The binder covered a surface of Ycf54 made up of an exposed β-strand, a helix rich in charged side chains, and a partly hydrophobic loop near the C-terminus. All structures and effects on binding described here were computed from models of the complex, and none was measured.

Target sequence: MDTPKCLTTYYFILASSDFLLVTEPVEEILRERVQHYRRIKKSTNFWLIRSPKFMESNQLVDLRGKVSKDCSAVVSLDKSFITWLKLRLNNVAVGSFVAPTDDITSPLASNFMV

Starting minibinder sequence: MKETIRVTKDKDGKYSLARVLYEYAPPVYVIILFIPREPGDSEEVAKAKARVKAKELLAMAEALQ

Here is the predicted structure of the unmutated complex.
């Protein structure tokens, strides 16, 4: 039984929201990946998150200085999936963080108010 | 607390795109999910299945907190 306070490493790719939706159509790639998982009976194990709150963390201060303000992320516990996704996308950042911590209490939360 | 799940289809009609937004409650989630549409499902059935799947994936995200 997993404890709610175990530290977990999350892997992600990060890019501007405009890049992910207009210049490099991540949606198409992710749709095909979901269909692949369905064919092999694997559950979807990633989240596309707009304006991820984890980017406010001190763990990611260096990366935060290198990206645009309006970012989105594909986050997963599956490092191999994130590596695969990085290889299919040019000009995206890749990283990881550990949560839950005092600095990141809600690893999949957004700052986006809609 | 309010949960808004908007379901649309992709350009080919083969996938449901579910956008999940929890409004007015921390934490706020804006998560986009791609859910395959089963052949032969009506639009109503496909949307209902997509809502169930979106809730399952969101529950997984909340359990990781």
């Amino acid at each position: 039984m997993d404890t709610p306070k175990c530290l977990t490493t999350y892997y992600f790719i990060l890019a501007s929201s405009d890049f992910l939706l207009v210049t490099e159509p991540v949606e198409e790639i992710l749709r095909e990946r979901v269909q692949h998982y369905r064919r092999i009976k694997k559950s979807t194990n990633f989240w596309l998150i707009r304006s991820p709150k984890f980017m406010e963390s001190n763990q990611l201060v260096d990366l935060r200085g290198k990206v645009s303000k309006d970012c989105s992320a594909v986050v997963s516990l599956d490092k191999s999936f994130i590596t695969w996704l990085k290889l299919r996308l040019n000009n995206v950042a890749v990283g990881s963080f550990v949560a839950p911590t005092d600095d990141i209490t809600s690893p999949l939360a957004s700052n986006f108010m809609v | 607390m309010k949960e808004t799940i908007r379901v649309t289809k992709d350009k080919d009609g083969k996938y449901s795109l579910a956008r999940v937004l929890y409004e007015y409650a921390p934490p706020v989630y804006v998560i986009i999910l791609f859910i395959p549409r089963e052949p032969g499902d009506s639009e109503e059935v496909a949307k209902a299945k997509a809502r169930v799947k979106a809730k399952e994936l969101l529950a997984m995200a909340e359990a990781l907190q």

In the starting model, the binder's third strand paired with the backbone of target Leu48, Arg50 and Ser110. Its helix lay over target Trp47, while binder Asp10 and Glu38 formed salt bridges with target Arg31 and Arg38. Each variant was compared with its parent, the best design up to that point.

## Variant 1: D10L

The loop substitution D10L was predicted to diminish binding and was dropped. Binder Asp10 had formed a salt bridge with target Arg31, which leucine cannot do. The variant could not be placed reliably on the target, so the lost charge was only a plausible cause.

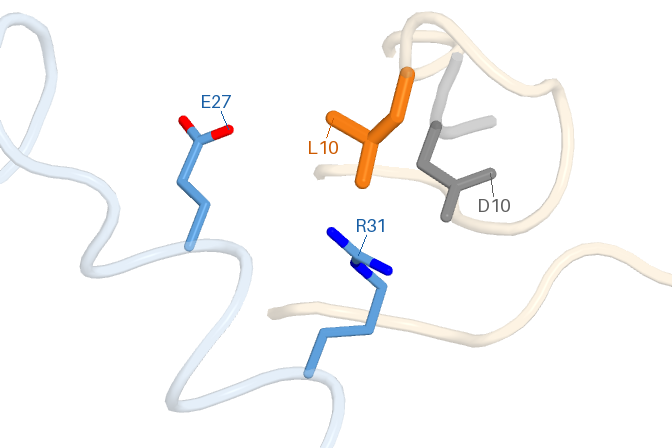
D10L beside target Glu27 and Arg31, with the old side chain gray, the new one orange and target residues blue. These views use one predicted model apiece and draw its polar contacts as dashes; the text goes by what most predictions agree on, which may be fewer bonds.

## Variant 2: I31W

I31W, in the third strand, diminished predicted binding and was not kept. Binder Ile31 had rested against target Trp47. The larger indole may have been hard to accommodate in this parent, but its position was too uncertain to tell.

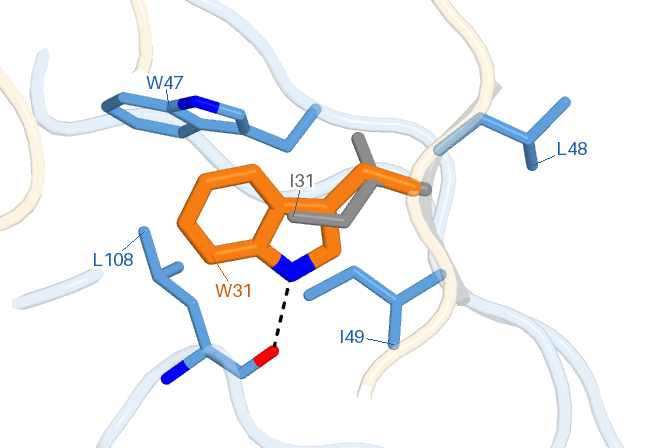
I31W with target Trp47, Leu48, Ile49 and Leu108.

## Variant 3: E23L and I31L

Together, E23L and I31L were predicted to diminish binding, and the parent stood. Binder Glu23, in the second strand, had made no stable target contact, whereas Ile31 had touched target Trp47. Leucine favors strands less than isoleucine does, but no dependable model emerged and neither substitution could be singled out.

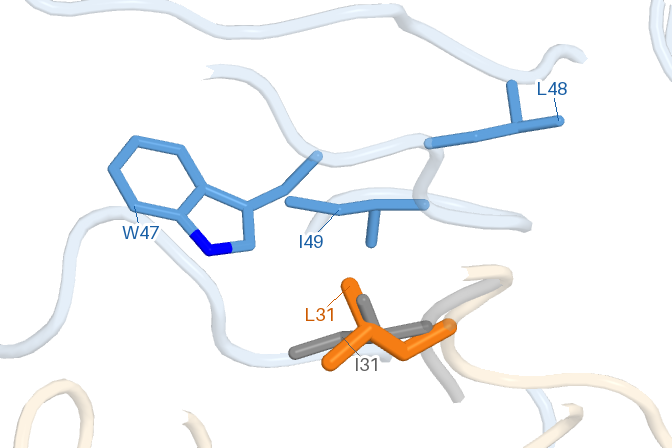
I31L with target Trp47, Leu48 and Ile49.

## Variant 4: I32W and L57Y

Predicted binding diminished with I32W and L57Y, and both were discarded. Binder Ile32 had paired with target Leu48, and Leu57 in the binder helix had made a backbone hydrogen bond to target Trp47. Aromatic bulk might have crowded either site, although the new geometry was unresolved.

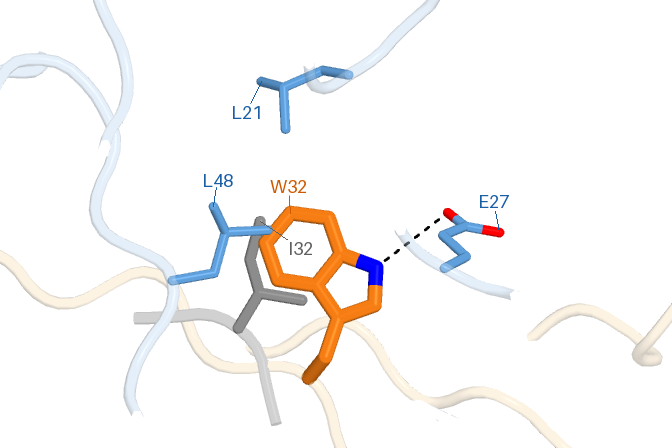
I32W with target Leu21, Glu27 and Leu48.

## Variant 5: V30D and I32T

The third-strand substitutions V30D and I32T were predicted to boost binding, giving a new parent. Both positions retained their backbone hydrogen bonds. Binder Asp30 lost valine's packing against target Ser110 and Phe112 but stayed against Arg50, whose positive charge may have suited it. Binder Thr32, β-branched like isoleucine, still lay against target Leu48. Their contributions were not separated.

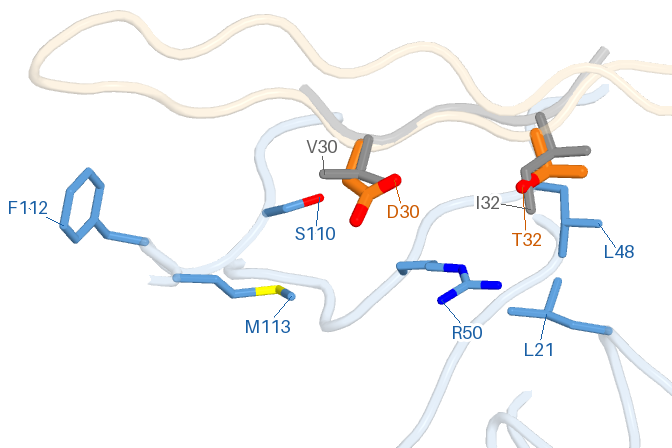
V30D and I32T with target Leu48, Arg50, Ser110 and Phe112.

## Variant 6: K11T and F34L

K11T with F34L left predicted binding about the same, so the parent was retained. In the binder loop, Thr11 traded lysine's salt bridge with target Glu24 for a hydrogen bond to Arg31. Binder Leu34 kept phenylalanine's contacts with target Leu30 and Arg31 but not Glu27. Gains and losses may have balanced.

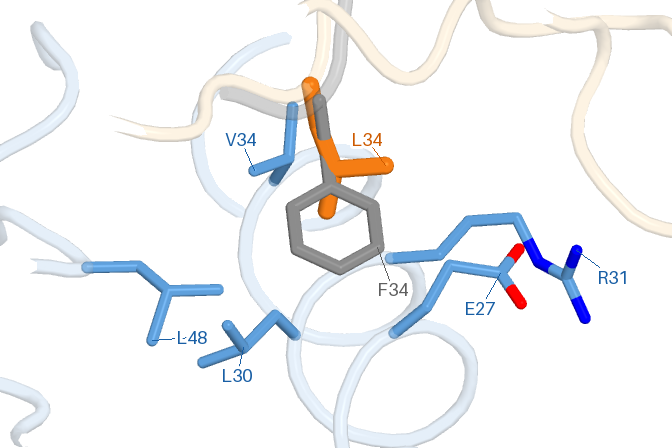
F34L with target Glu27, Leu30 and Arg31.

## Variant 7: Y15F and L57Y

Y15F and L57Y made little difference to predicted binding and were not adopted. In the second strand, binder Phe15 lost tyrosine's hydrogen bond to the backbone of target Gln35 but gained contact with Val34. Binder Tyr57 leaned on target Trp47 as leucine had, suggesting room for a ring there.

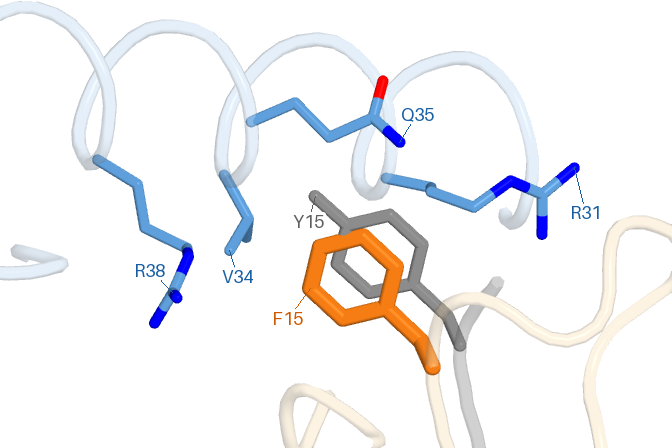
Y15F with target Arg31, Val34 and Gln35.

## Variant 8: D30V and E38V

Combining D30V with E38V was predicted to diminish binding, and the parent kept both acids. Binder Asp30 had lain against target Arg50, and binder Glu38 had formed a salt bridge with target Arg38. Lost charge complementarity was a reasonable explanation, though the complex could not be modelled with confidence.

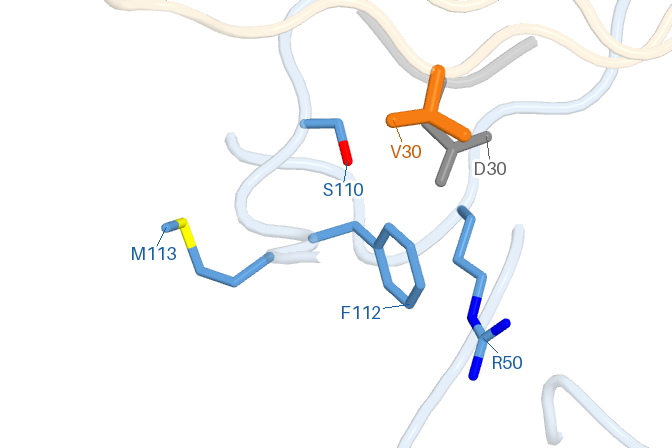
D30V with target Arg50, Ser110 and Phe112.

## Variant 9: V28A

Predicted binding was essentially unchanged by V28A, which was not carried forward. In the third strand, binder Ala28 lost valine's packing against target Ser110 but preserved the backbone hydrogen bond to it and the contact with Phe112. Side-chain size appeared to matter little here.

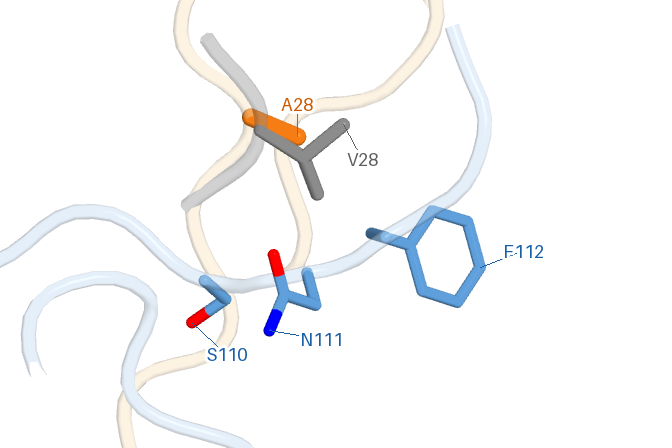
V28A with target Ser110, Asn111 and Phe112.

## Variant 10: F34I

F34I was predicted to boost binding and entered the parent. Binder Ile34 maintained the contacts with target Glu27, Leu30 and Arg31 and also reached Val34. Its β-branched shape may have suited both its own strand and the target helix. Leucine, tested alongside K11T, had shown neither that added contact nor a gain.

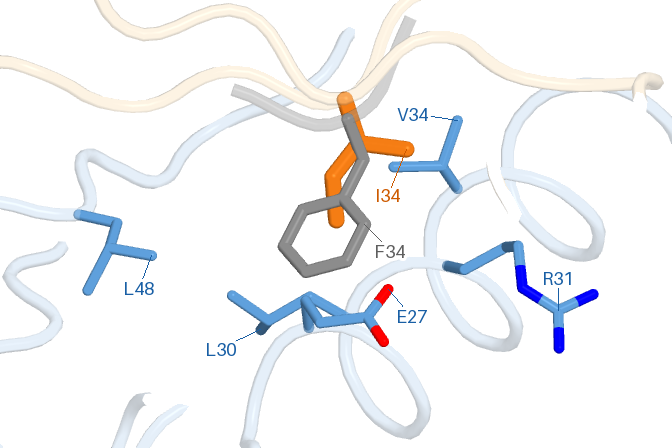
F34I with target Glu27, Leu30, Arg31 and Val34.

## Variant 11: V28F and K53R

With V28F and K53R, predicted binding held steady, and neither was kept. Binder Phe28 met target Ser110 and Phe112 just as valine had, again suggesting a tolerant position. In the binder helix, Arg53 only grazed target Thr44, like the lysine before it.

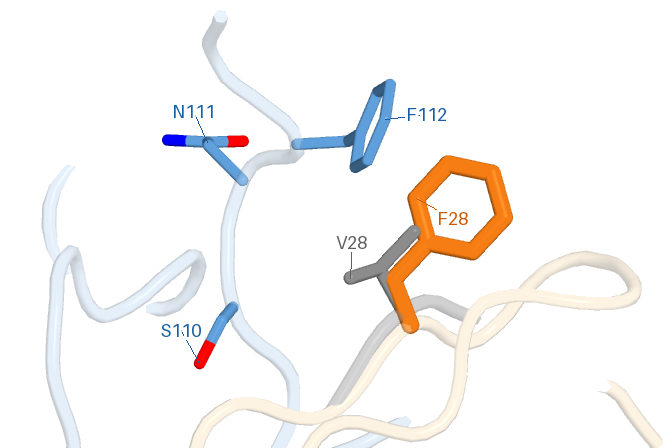
V28F with target Ser110, Asn111 and Phe112.

## Variant 12: R19E

The second-strand charge reversal R19E boosted predicted binding and was carried forward. Binder Arg19 had pressed against target Arg50, bringing like charges together. Glu19 made only marginal contact there, so relief of repulsion was the likeliest explanation. Elsewhere, binder Ser16 gained hydrogen bonds to target Glu27 and Arg31, while binder Asp10 lost its salt bridge.

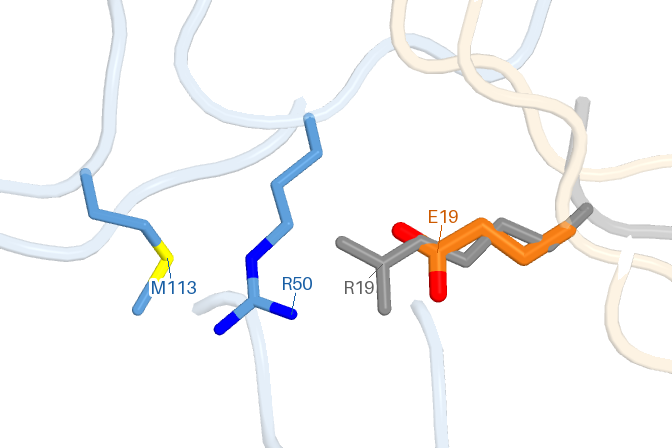
R19E with target Arg50 and Met113.

## Variant 13: S16V and L17W

S16V and L17W, neighbors in the second strand, were predicted to diminish binding sharply and were rejected. Binder Val16 lost serine's hydrogen bonds to target Glu27 and Arg31, while binder Trp17 remained against Glu27. The binder shifted, and its Arg37 lost salt bridges with target Glu27 and Glu28. Either the missing hydroxyl or the added bulk could have been responsible.

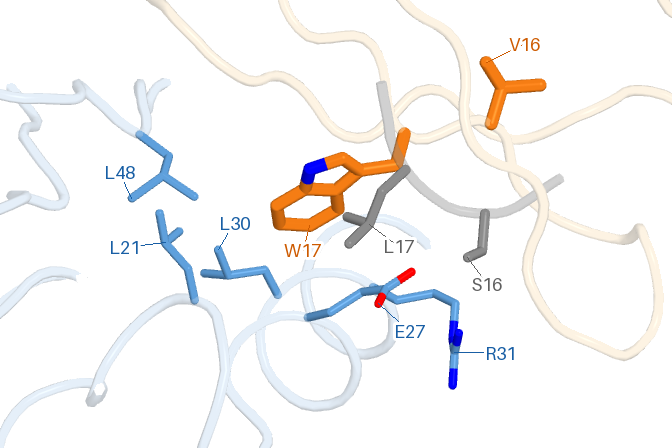
S16V and L17W with target Glu27, Leu30 and Arg31.

## Variant 14: Y29S and D30Y

Y29S with D30Y greatly diminished predicted binding, leaving the parent in place. Binder Tyr29 had covered target Leu108 and Ala109, and binder Asp30 had adjoined target Arg50. The pair removed both a broad packing surface and a complementary charge, but no reliable arrangement emerged to show which mattered more.

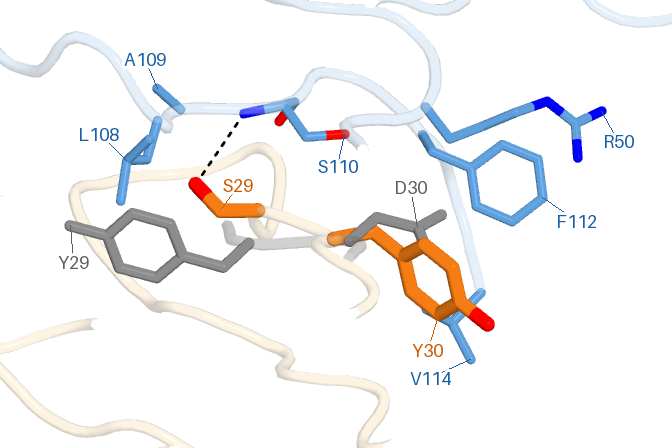
Y29S and D30Y with target Arg50, Leu108, Ala109 and Ser110.

## Variant 15: L17T and L64F

L17T and L64F were predicted to diminish binding and were set aside. Binder Thr17 lost leucine's contact with target Glu27. In the binder helix, Phe64 met target Leu108, whereas leucine had touched Tyr10 and Leu77. The whole binder moved, suggesting that one or both leucines had helped to seat it.

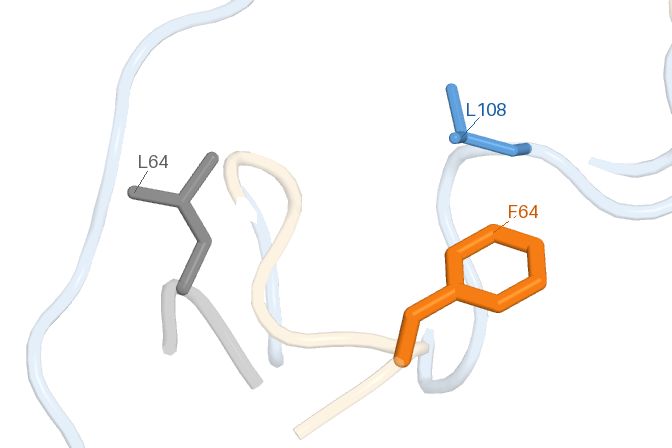
L64F near target Leu108, with the old binder superimposed on the new pose.

## Variant 16: P27I and I31W

P27I together with I31W was predicted to boost binding, and this variant became the parent. Binder Ile31 had contacted target Ile49, and Trp31 added packing against Trp47 and a hydrogen bond to the Leu108 backbone. Binder Ile27 only brushed target Ser106 and Ala109. Since I31W alone had fared worse in the starting design, replacing the rigid proline may have let the strand accommodate the indole.

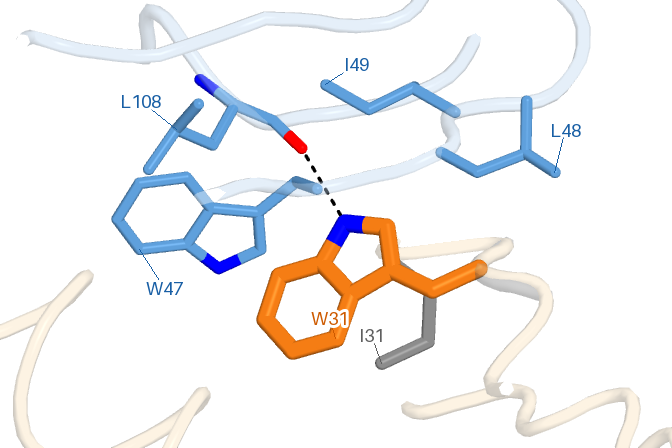
I31W with target Trp47, Leu48, Ile49 and Leu108.

## Variant 17: I27P

The reversion I27P was predicted to diminish binding severely, so Ile27 stayed. Proline regained contact with target Ser106, but binder Leu57 lost its backbone hydrogen bond to target Trp47. Local contacts did not explain so large an effect, which may have reflected proline's constraint on a strand carrying Trp31.

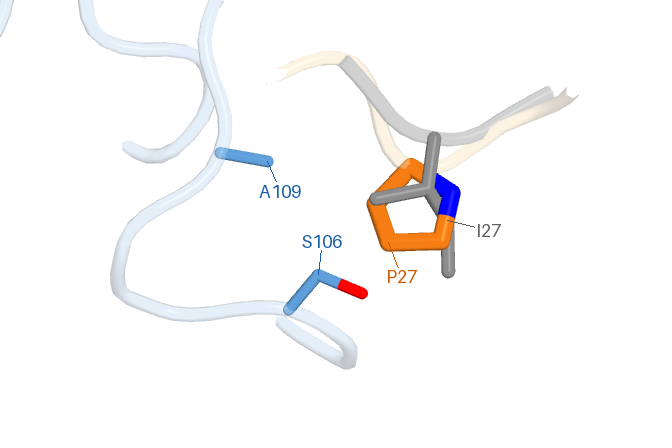
I27P with target Ser106 and Ala109.

## Variant 18: W31I

The reversion W31I also strongly diminished predicted binding, and Trp31 was retained. Binder Ile31 merely skimmed target Trp47 and Leu48, without the indole's packing or its hydrogen bond to Leu108. The gain in variant 16 therefore appeared to require both substitutions.

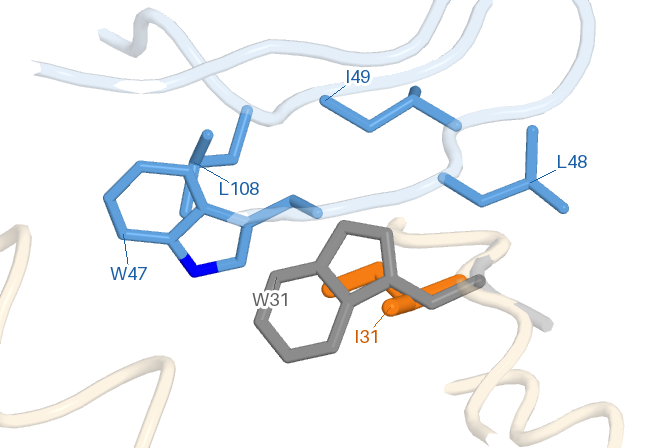
W31I with target Trp47, Leu48, Ile49 and Leu108.

## The final design and its interface

The best design was variant 16, carrying R19E, P27I, V30D, I31W, I32T and F34I. It was predicted to bind far better than the starting design, and its interface was modelled with confidence.

Final sequence: MKETIRVTKDKDGKYSLAEVLYEYAPIVYDWTLIIPREPGDSEEVAKAKARVKAKELLAMAEALQ

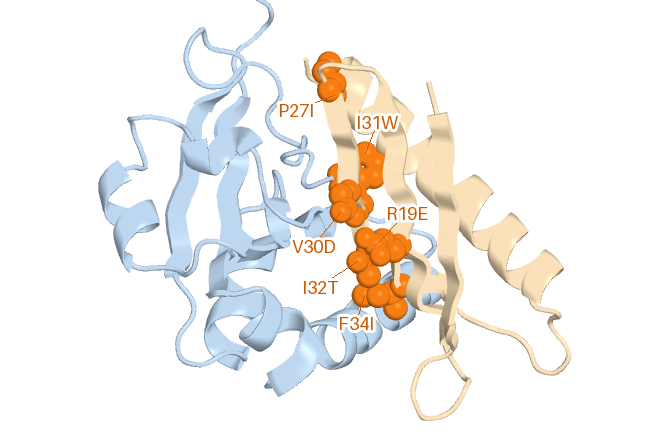
The final complex, with the target pale blue, the binder pale orange and side chains that differ from the start as orange spheres.

The predictions favored a binder strand paired through positions 28, 30 and 32 with target Ser110, Arg50 and Leu48. Along it, they preferred tryptophan at 31 against target Trp47 and Ile49, provided isoleucine replaced proline at 27, and isoleucine at 34 against the target helix. Acidic residues at binder positions 10, 19, 30 and 38 suited the target's arginines, while position 28 tolerated both small and large hydrophobic side chains.

The predictions disfavored positive charge at binder position 19, next to target Arg50. Less certainly, because the evidence came from paired substitutions, they favored keeping binder Ser16, Leu17, Tyr29 and Leu64, and a compact residue such as threonine over a bulky ring at 32.